Point mutations in a minibinder against a Thauera phenylacetica sporulation domain-containing protein

The target is a sporulation domain-containing protein from Thauera phenylacetica.

Target sequence: MQAPPPAVPAQQAPAPVVEASLQPAPAAPPAPPRNERIYLQVGSFENPSEADNLKARLALSGIQASAQRAQLPDGRVVHRVRVGPFAKPEDMNPMRARLSDAGFNASVSRNQ

Starting minibinder: NDEEQERESTADLRFFRRPYLRIVALMQRGFDAKGVSPGERRRIIAKFIDKMVDMIVKFLAGKRAAYAAAQ

Predicted starting complex, target first:
Amino acid sequence: MQAPPPAVPAQQAPAPVVEASLQPAPAAPPAPPRNERIYLQVGSFENPSEADNLKARLALSGIQASAQRAQLPDGRVVHRVRVGPFAKPEDMNPMRARLSDAGFNASVSRNQ
Amino acid sequence: NDEEQERESTADLRFFRRPYLRIVALMQRGFDAKGVSPGERRRIIAKFIDKMVDMIVKFLAGKRAAYAAAQ
Repeated sequence: MQAPPPAVPAQQAPAPVVEASLQPAPAAPPAPPRNERIYLQVGSFENPSEADNLKARLALSGIQASAQRAQLPDGRVVHRVRVGPFAKPEDMNPMRARLSDAGFNASVSRNQ
Repeated sequence: NDEEQERESTADLRFFRRPYLRIVALMQRGFDAKGVSPGERRRIIAKFIDKMVDMIVKFLAGKRAAYAAAQ
């Protein structure tokens, strides 16, 4: 019978509580210049409801994401779910680790 | 344009996080009191997360419909 502090979150609950102190993410830095922005793209969906689903899951996990509308060269519209912006990879890396710990895969994206 | 969408989306979703966290905290207190196993806790919380997500998605879809109707 497990005596439970909820140190292990069920299904990546929104507070990824870890007994080690590596979970406190630093305060978000100021927004970088537009041409130097790095994003973590967590998904891309033609159906905006699917993008909303991913944003909702990220938000409950404590991760702020946005859905950015983009038109592909063939005319299709997609909704890209991204976290950021970040000025440099060292600012991005803690969030990338949080996303991975929460069960999300993210790709690095620059200025699009 | 992207910045406007980002601002609106973030504000709406922050609104759901605090009540979500409060409910999960109450659930965890109940699990501790009854000795609920870690696997069962994960299953129960995952179902609650799914329900919360569904409510949020419906809320966001309703806002899009209201915006389109106001155009």

The structures and binding effects are all computed, not measured, and may be mistaken.

With Q5E, the predicted interaction is undisturbed. Neither side chain at this position in the binder's first helix holds on to the target. The pose shifts, binder E3 loses its salt bridge to target R37, and binder R17 comes near the like charge of target R98, apparently at little net cost. The starting design stays.

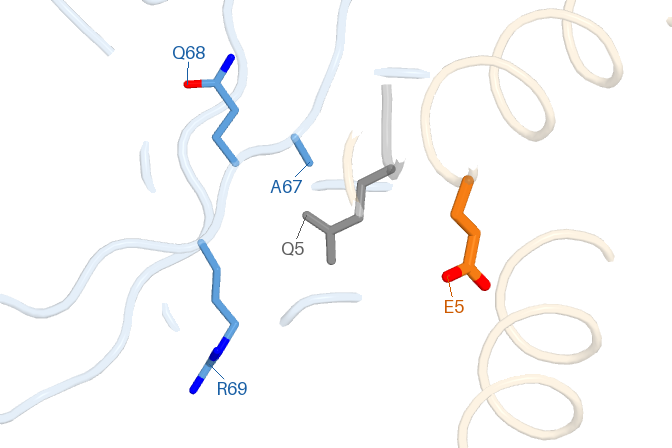
Q5E near target A67, Q68 and R69, with the old side chain in gray, the new one in orange and target residues in blue. These views use one predicted model apiece and draw its polar contacts as dashes; the discussion ignores those that don't recur across predictions.

Against the target, the P38K mutant is predicted to perform on a par with the starting design. The binder settles differently, but neither proline nor lysine at this site in its second helix makes a lasting contact, and the mutation is not kept.

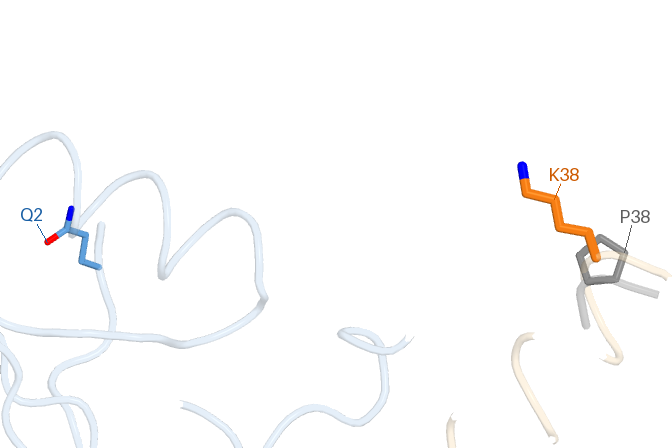
P38K, shown with target Q2.

The bottom line on A61P is far poorer predicted binding. Binder A61, in the second helix, only grazes target D52, yet the mutant cannot be placed reliably. Proline lacks the amide hydrogen a helix needs, so it probably distorts the stretch carrying binder V57, L60 and R64, which all meet target D52.

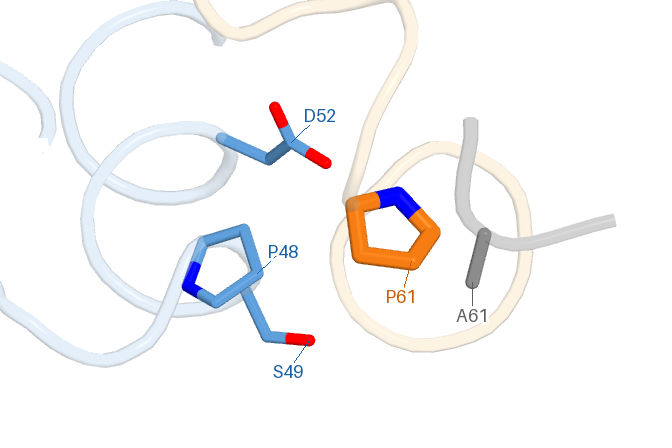
A61P laid onto the earlier design's pose, beside target P48, S49 and D52.

Due to L13N, the modelled interaction is severely undermined. Binder L13, in the first helix, lies against target K55 and A59, and with asparagine no convincing pose emerges. A lysine's aliphatic stem and an alanine's methyl make a greasy surface, which a short polar amide presumably covers poorly.

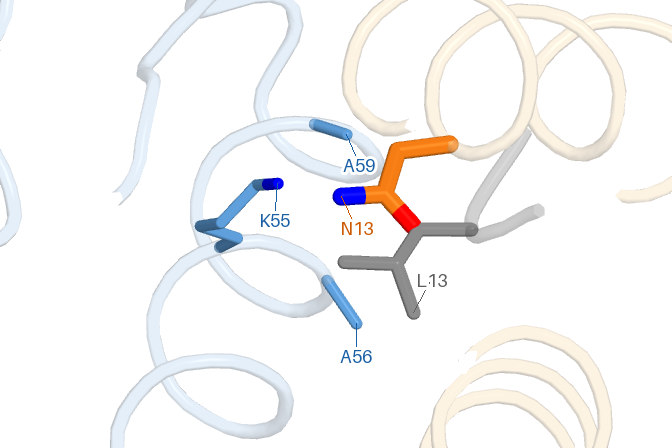
L13N beside target K55, A56 and A59.

The L13F mutant is expected to perform worse than the starting design. The ring keeps the contacts with target K55 and A59 and adds A56, but the pose moves and binder L60 comes off target D52. Taken with the asparagine result, this suggests that the site wants a hydrophobic side chain of about leucine's size.

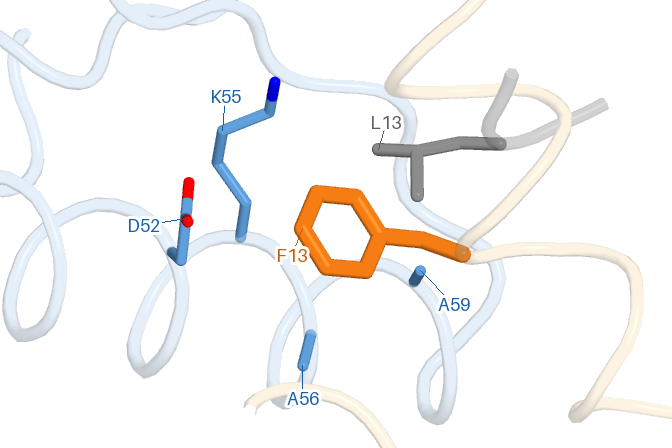
L13F among target D52, K55, A56 and A59.

For D50E, the upshot is improved predicted binding. Aspartate and glutamate at this second-helix position both form a salt bridge with target R57. The pose adjusts, and the extra methylene may let the charges pair while the helix sits more comfortably. This mutant becomes the best design so far, and E50 is carried forward.

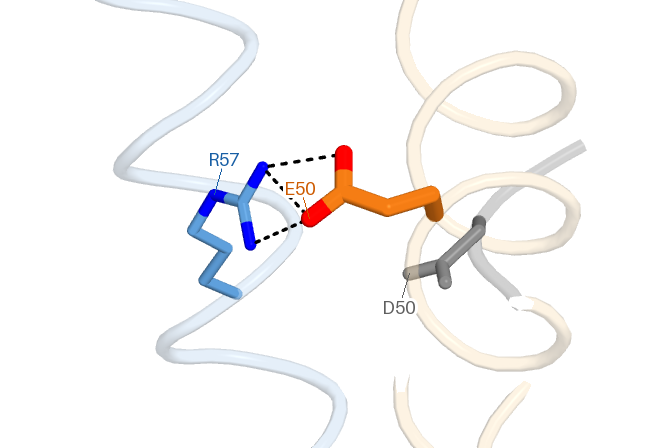
D50E next to target R57.

Adding D2E leaves the computed interaction essentially as it was. At the start of the binder's first helix, aspartate has no stable partner and the longer glutamate merely brushes target R69. The charges are complementary, but no salt bridge forms, and D2 stays.

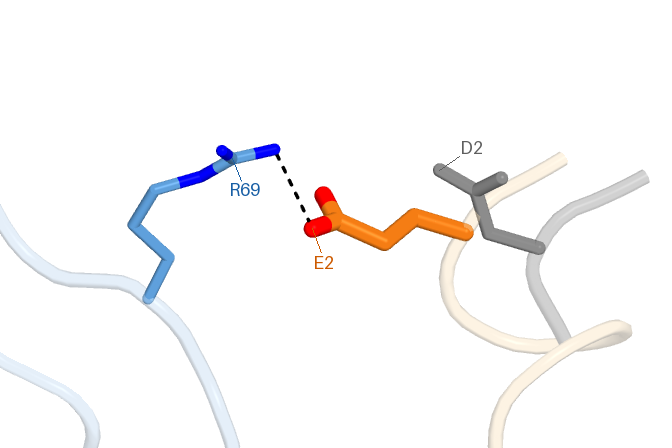
D2E near target R69.

Against the target, the F16L mutant is predicted to perform far worse than the best design so far. Both residues only skim target L60 from the first helix, but the binder repositions. Its D12 now meets target Q64 and its R14 meets target G62 and I63, while its E6 loses a salt bridge to target K55 and contact with S66, and its T10 leaves target Q64. The phenyl ring may brace the binder in a shape that presents those side chains well.

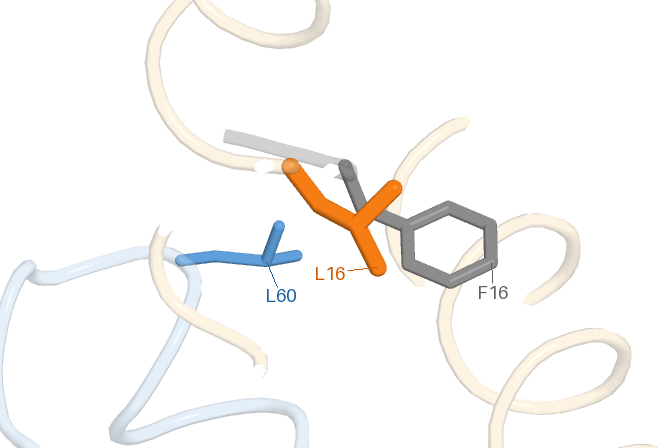
F16L beside target L60.

The bottom line on L60K is much poorer predicted binding. The binder's own L60, in the second helix, rests against target D52. Lysine might seem a natural partner for that carboxylate, but the mutant finds no dependable pose. Leucine's fit probably matters more here than charge, especially as binder R64 already pairs with target D52.

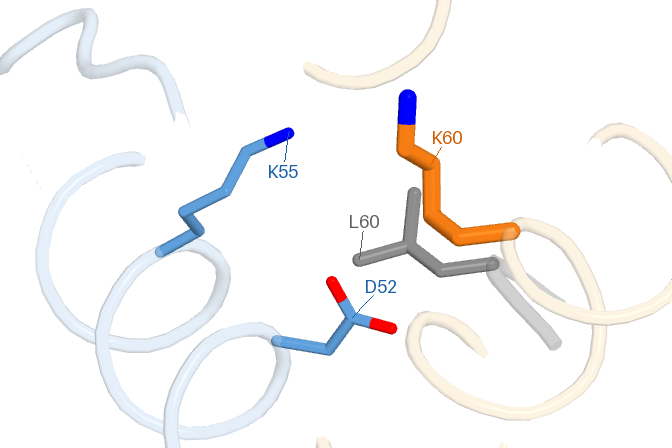
Binder L60K with target D52 and K55.

Due to L26K, the modelled interaction is reinforced. Neither residue at this first-helix site keeps a contact with the target, but the pose shifts and binder T10 gains a hydrogen bond to target K55. That bond may contribute, though how the lysine brings it about is unclear. D50E/L26K is now the best design so far.

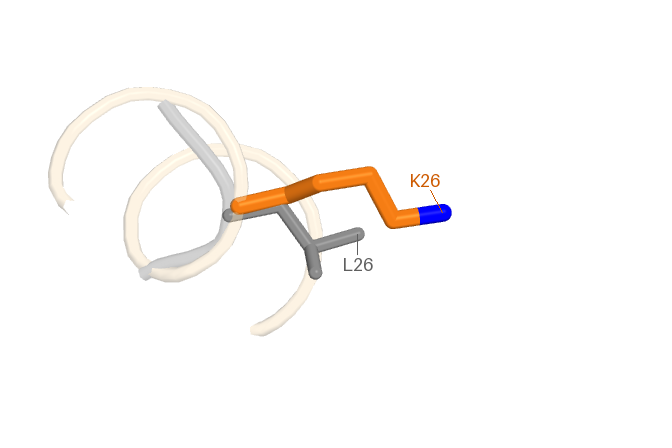
L26K with the old binder laid onto the new pose and no target residue close enough to draw.

The T10Q mutant is computed to perform worse than the best design so far. In the first helix, threonine bonds to target K55 and nestles against Q64, whereas glutamine trades these for a hydrogen bond to target Q64. Elsewhere binder D2 pairs with target R69, binder S9 bonds to target K55 and binder L13 reaches target A56, but these gains do not compensate. Compact threonine seems better suited to bonding and packing at once.

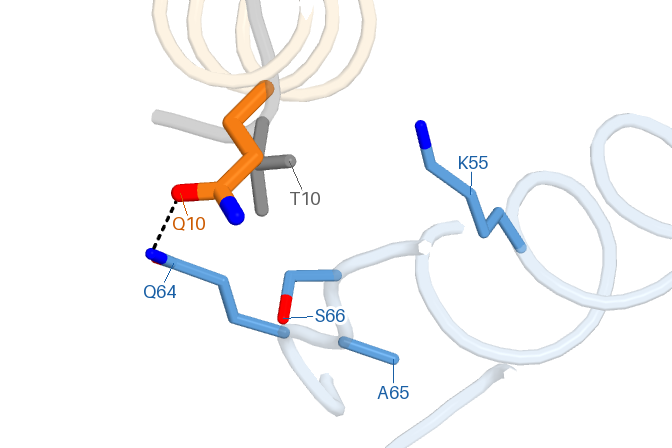
T10Q among target K55, Q64, A65 and S66.

For I49R, the prediction comes down to binding unaffected. The isoleucine, in the binder's second helix, lightly touches target R57 and L60, and arginine retains only the touch on L60. The pose moves and binder V53 slips off target A56. The position looks peripheral enough to tolerate a charge, but I49 stays.

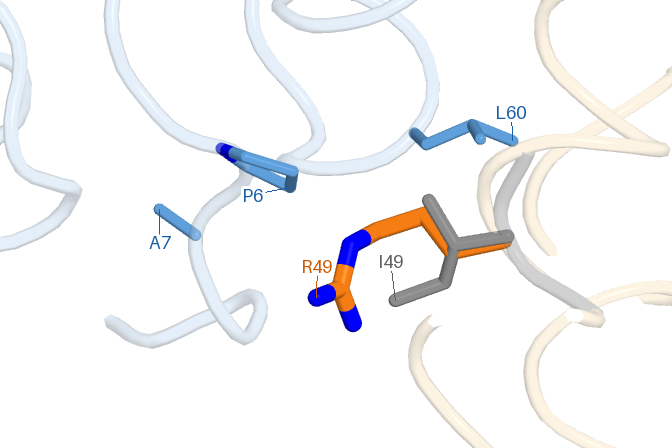
I49R with the old binder laid onto the new pose, near target P6, A7 and L60.

With L21R, the predicted interaction is undermined. Neither residue at this first-helix position engages the target steadily, so the contacts do not explain the loss. One possibility is that leucine supports the binder's own fold in a way that a charged side chain cannot.

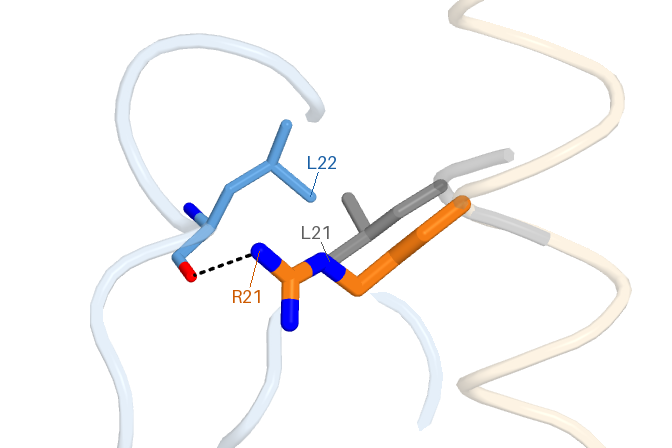
L21R, shown with target L22.

Against the target, the R22A mutant is expected to perform on a par with the best design so far. The pose changes, but this first-helix arginine has no regular partner on the target to lose, and alanine finds none. The mutation is not carried forward.

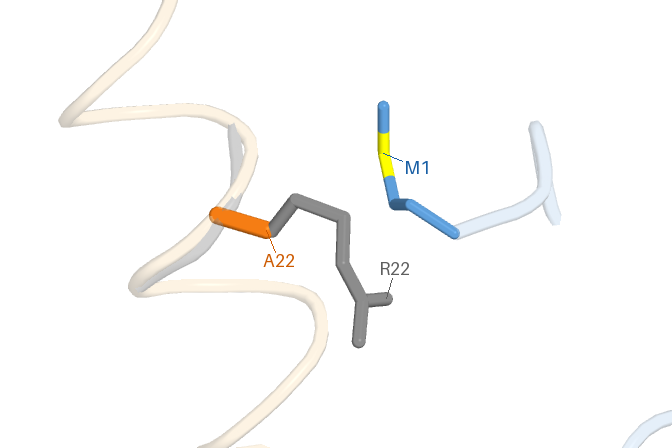
R22A with the old binder laid onto the new pose, shown with target M1.

The bottom line on Y20F is no real change in predicted binding. Either ring reaches from the binder's first helix to lie against target L60, despite a shift in pose. The ring therefore seems to do the work, with the hydroxyl dispensable. Y20 is retained.

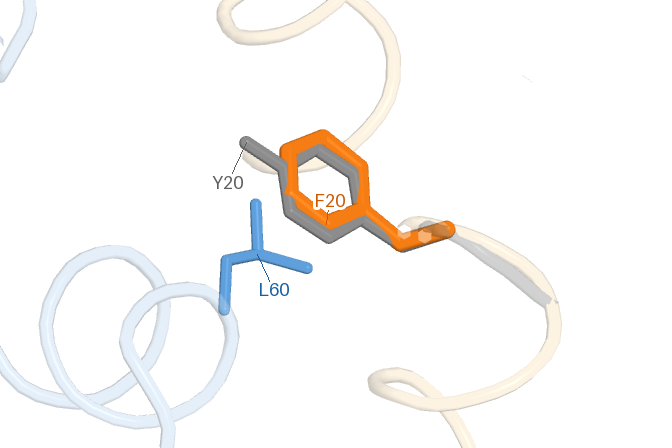
Y20F with the old binder laid onto the new pose, beside target L60.

Due to I45M, the modelled interaction is weakened. This second-helix position has no persistent target contact before or after. The binder shifts and its R14 comes against target Q64, which does not account for the decline. Swapping a branched side chain for a flexible one may disturb packing within the binder.

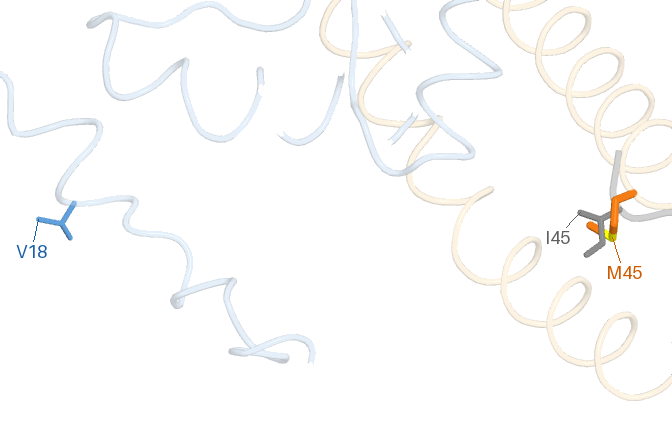
I45M, shown with target V18.

The R64Y mutant is predicted to perform far worse than the best design so far. Binder R64, late in the second helix, forms a salt bridge with target D52, while the neutral tyrosine only grazes target K55. As the pose shifts, binder E6 also loses its salt bridge to target K55, its contact with S66 and its hydrogen bond to the A67 backbone. The arginine's charge pair probably helps keep both helices in register.

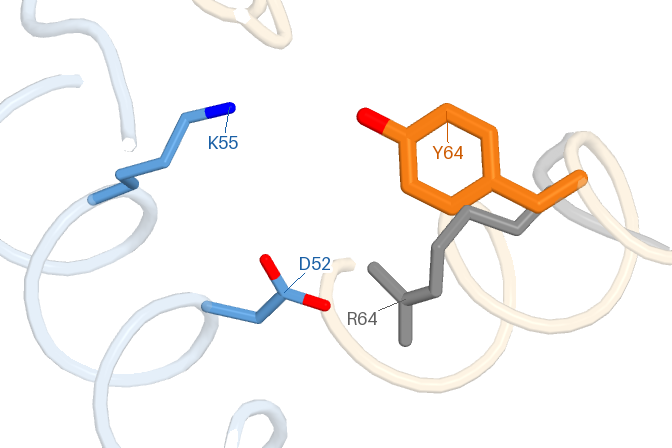
R64Y beside target D52 and K55.

For L60Y, the upshot is far poorer computed binding. Tyrosine keeps leucine's contact with target D52 and spreads onto K55 and A56. In the altered pose, binder S9 bonds to the backbone of target A65 and binder L13 reaches target G62 and Q64, but binder E6 loses its hold on target K55, S66 and A67. Since lysine also fares badly, leucine's moderate, nonpolar bulk appears to be what seats the binder here.

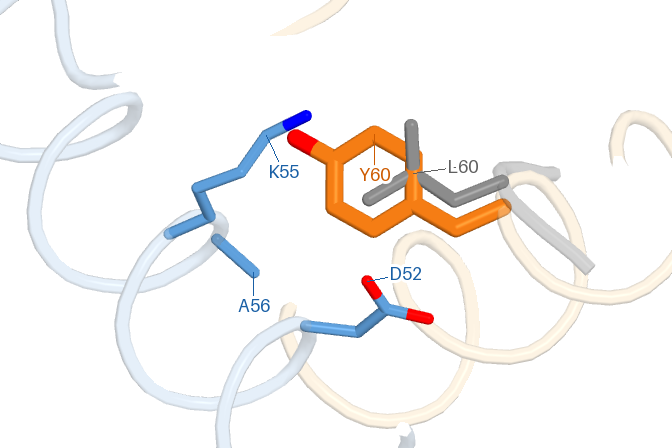
Binder L60Y among target D52, K55 and A56.

With I56T, the predicted interaction is badly undermined. Binder I56, in the second helix, presses against target A56 and L60, and the mutant has no trustworthy pose. Threonine keeps the branching but is smaller and polar, so it likely leaves this hydrophobic patch underfilled and puts a hydroxyl where it has no partner.

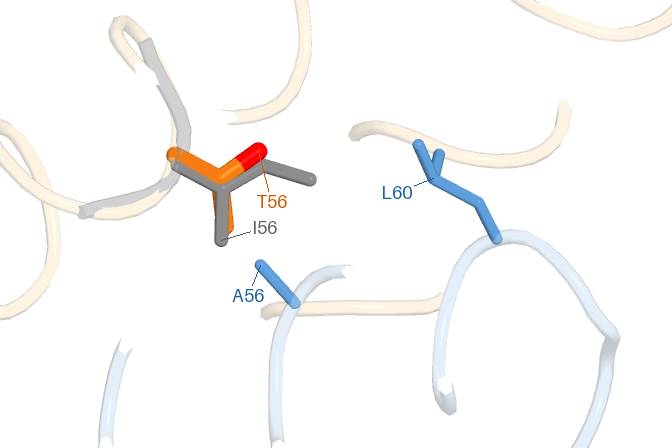
I56T laid onto the earlier design's pose, beside target A56 and L60.

The best design overall is D50E/L26K, which has a confidently modelled interface and is predicted to bind far better than the starting minibinder.

Final sequence: NDEEQERESTADLRFFRRPYLRIVAKMQRGFDAKGVSPGERRRIIAKFIEKMVDMIVKFLAGKRAAYAAAQ

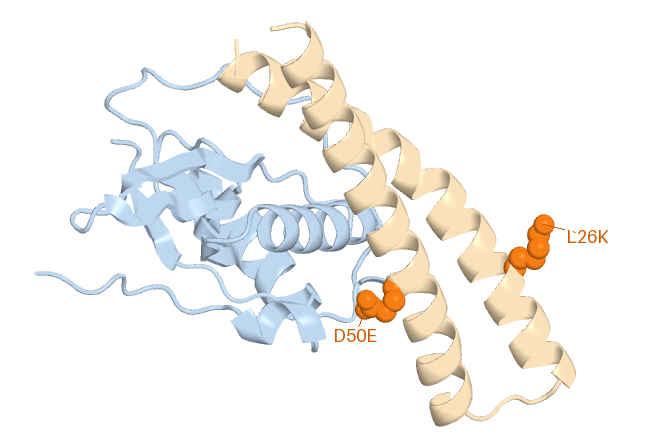
The whole final complex, with the target in pale blue, the binder in pale orange and the L26K and D50E side chains as orange spheres.

The predictions favor a binder that covers the target helix from D52 to S61 with closely fitted hydrophobic side chains. On the binder, that means leucine at 13 against target K55 and A59, isoleucine at 56 against target A56 and L60, leucine at 60 against target D52, and tyrosine or phenylalanine at 20 against target L60. Binder M52, V53 and V57 complete this surface, though no mutant tests them.

Around that core, the favored polar residues are glutamate at 50 for target R57, arginine at 64 for target D52, and threonine at 10 for target K55 and Q64. Binder R17 bonds to the backbone of target L60, and binder E6 holds target K55, S66 and A67, a grip lost in several of the poorest mutants. Off the main contact surface, the predictions prefer lysine to leucine at binder position 26 and favor keeping F16, L21 and I45.

They argue against proline at binder position 61, polar or charged replacements for the core hydrophobics, aromatic rings at 13 or 60, and giving up the salt bridge at 64. A larger side chain that touches more of the target can still lower predicted binding, apparently by unseating the rest of the interface.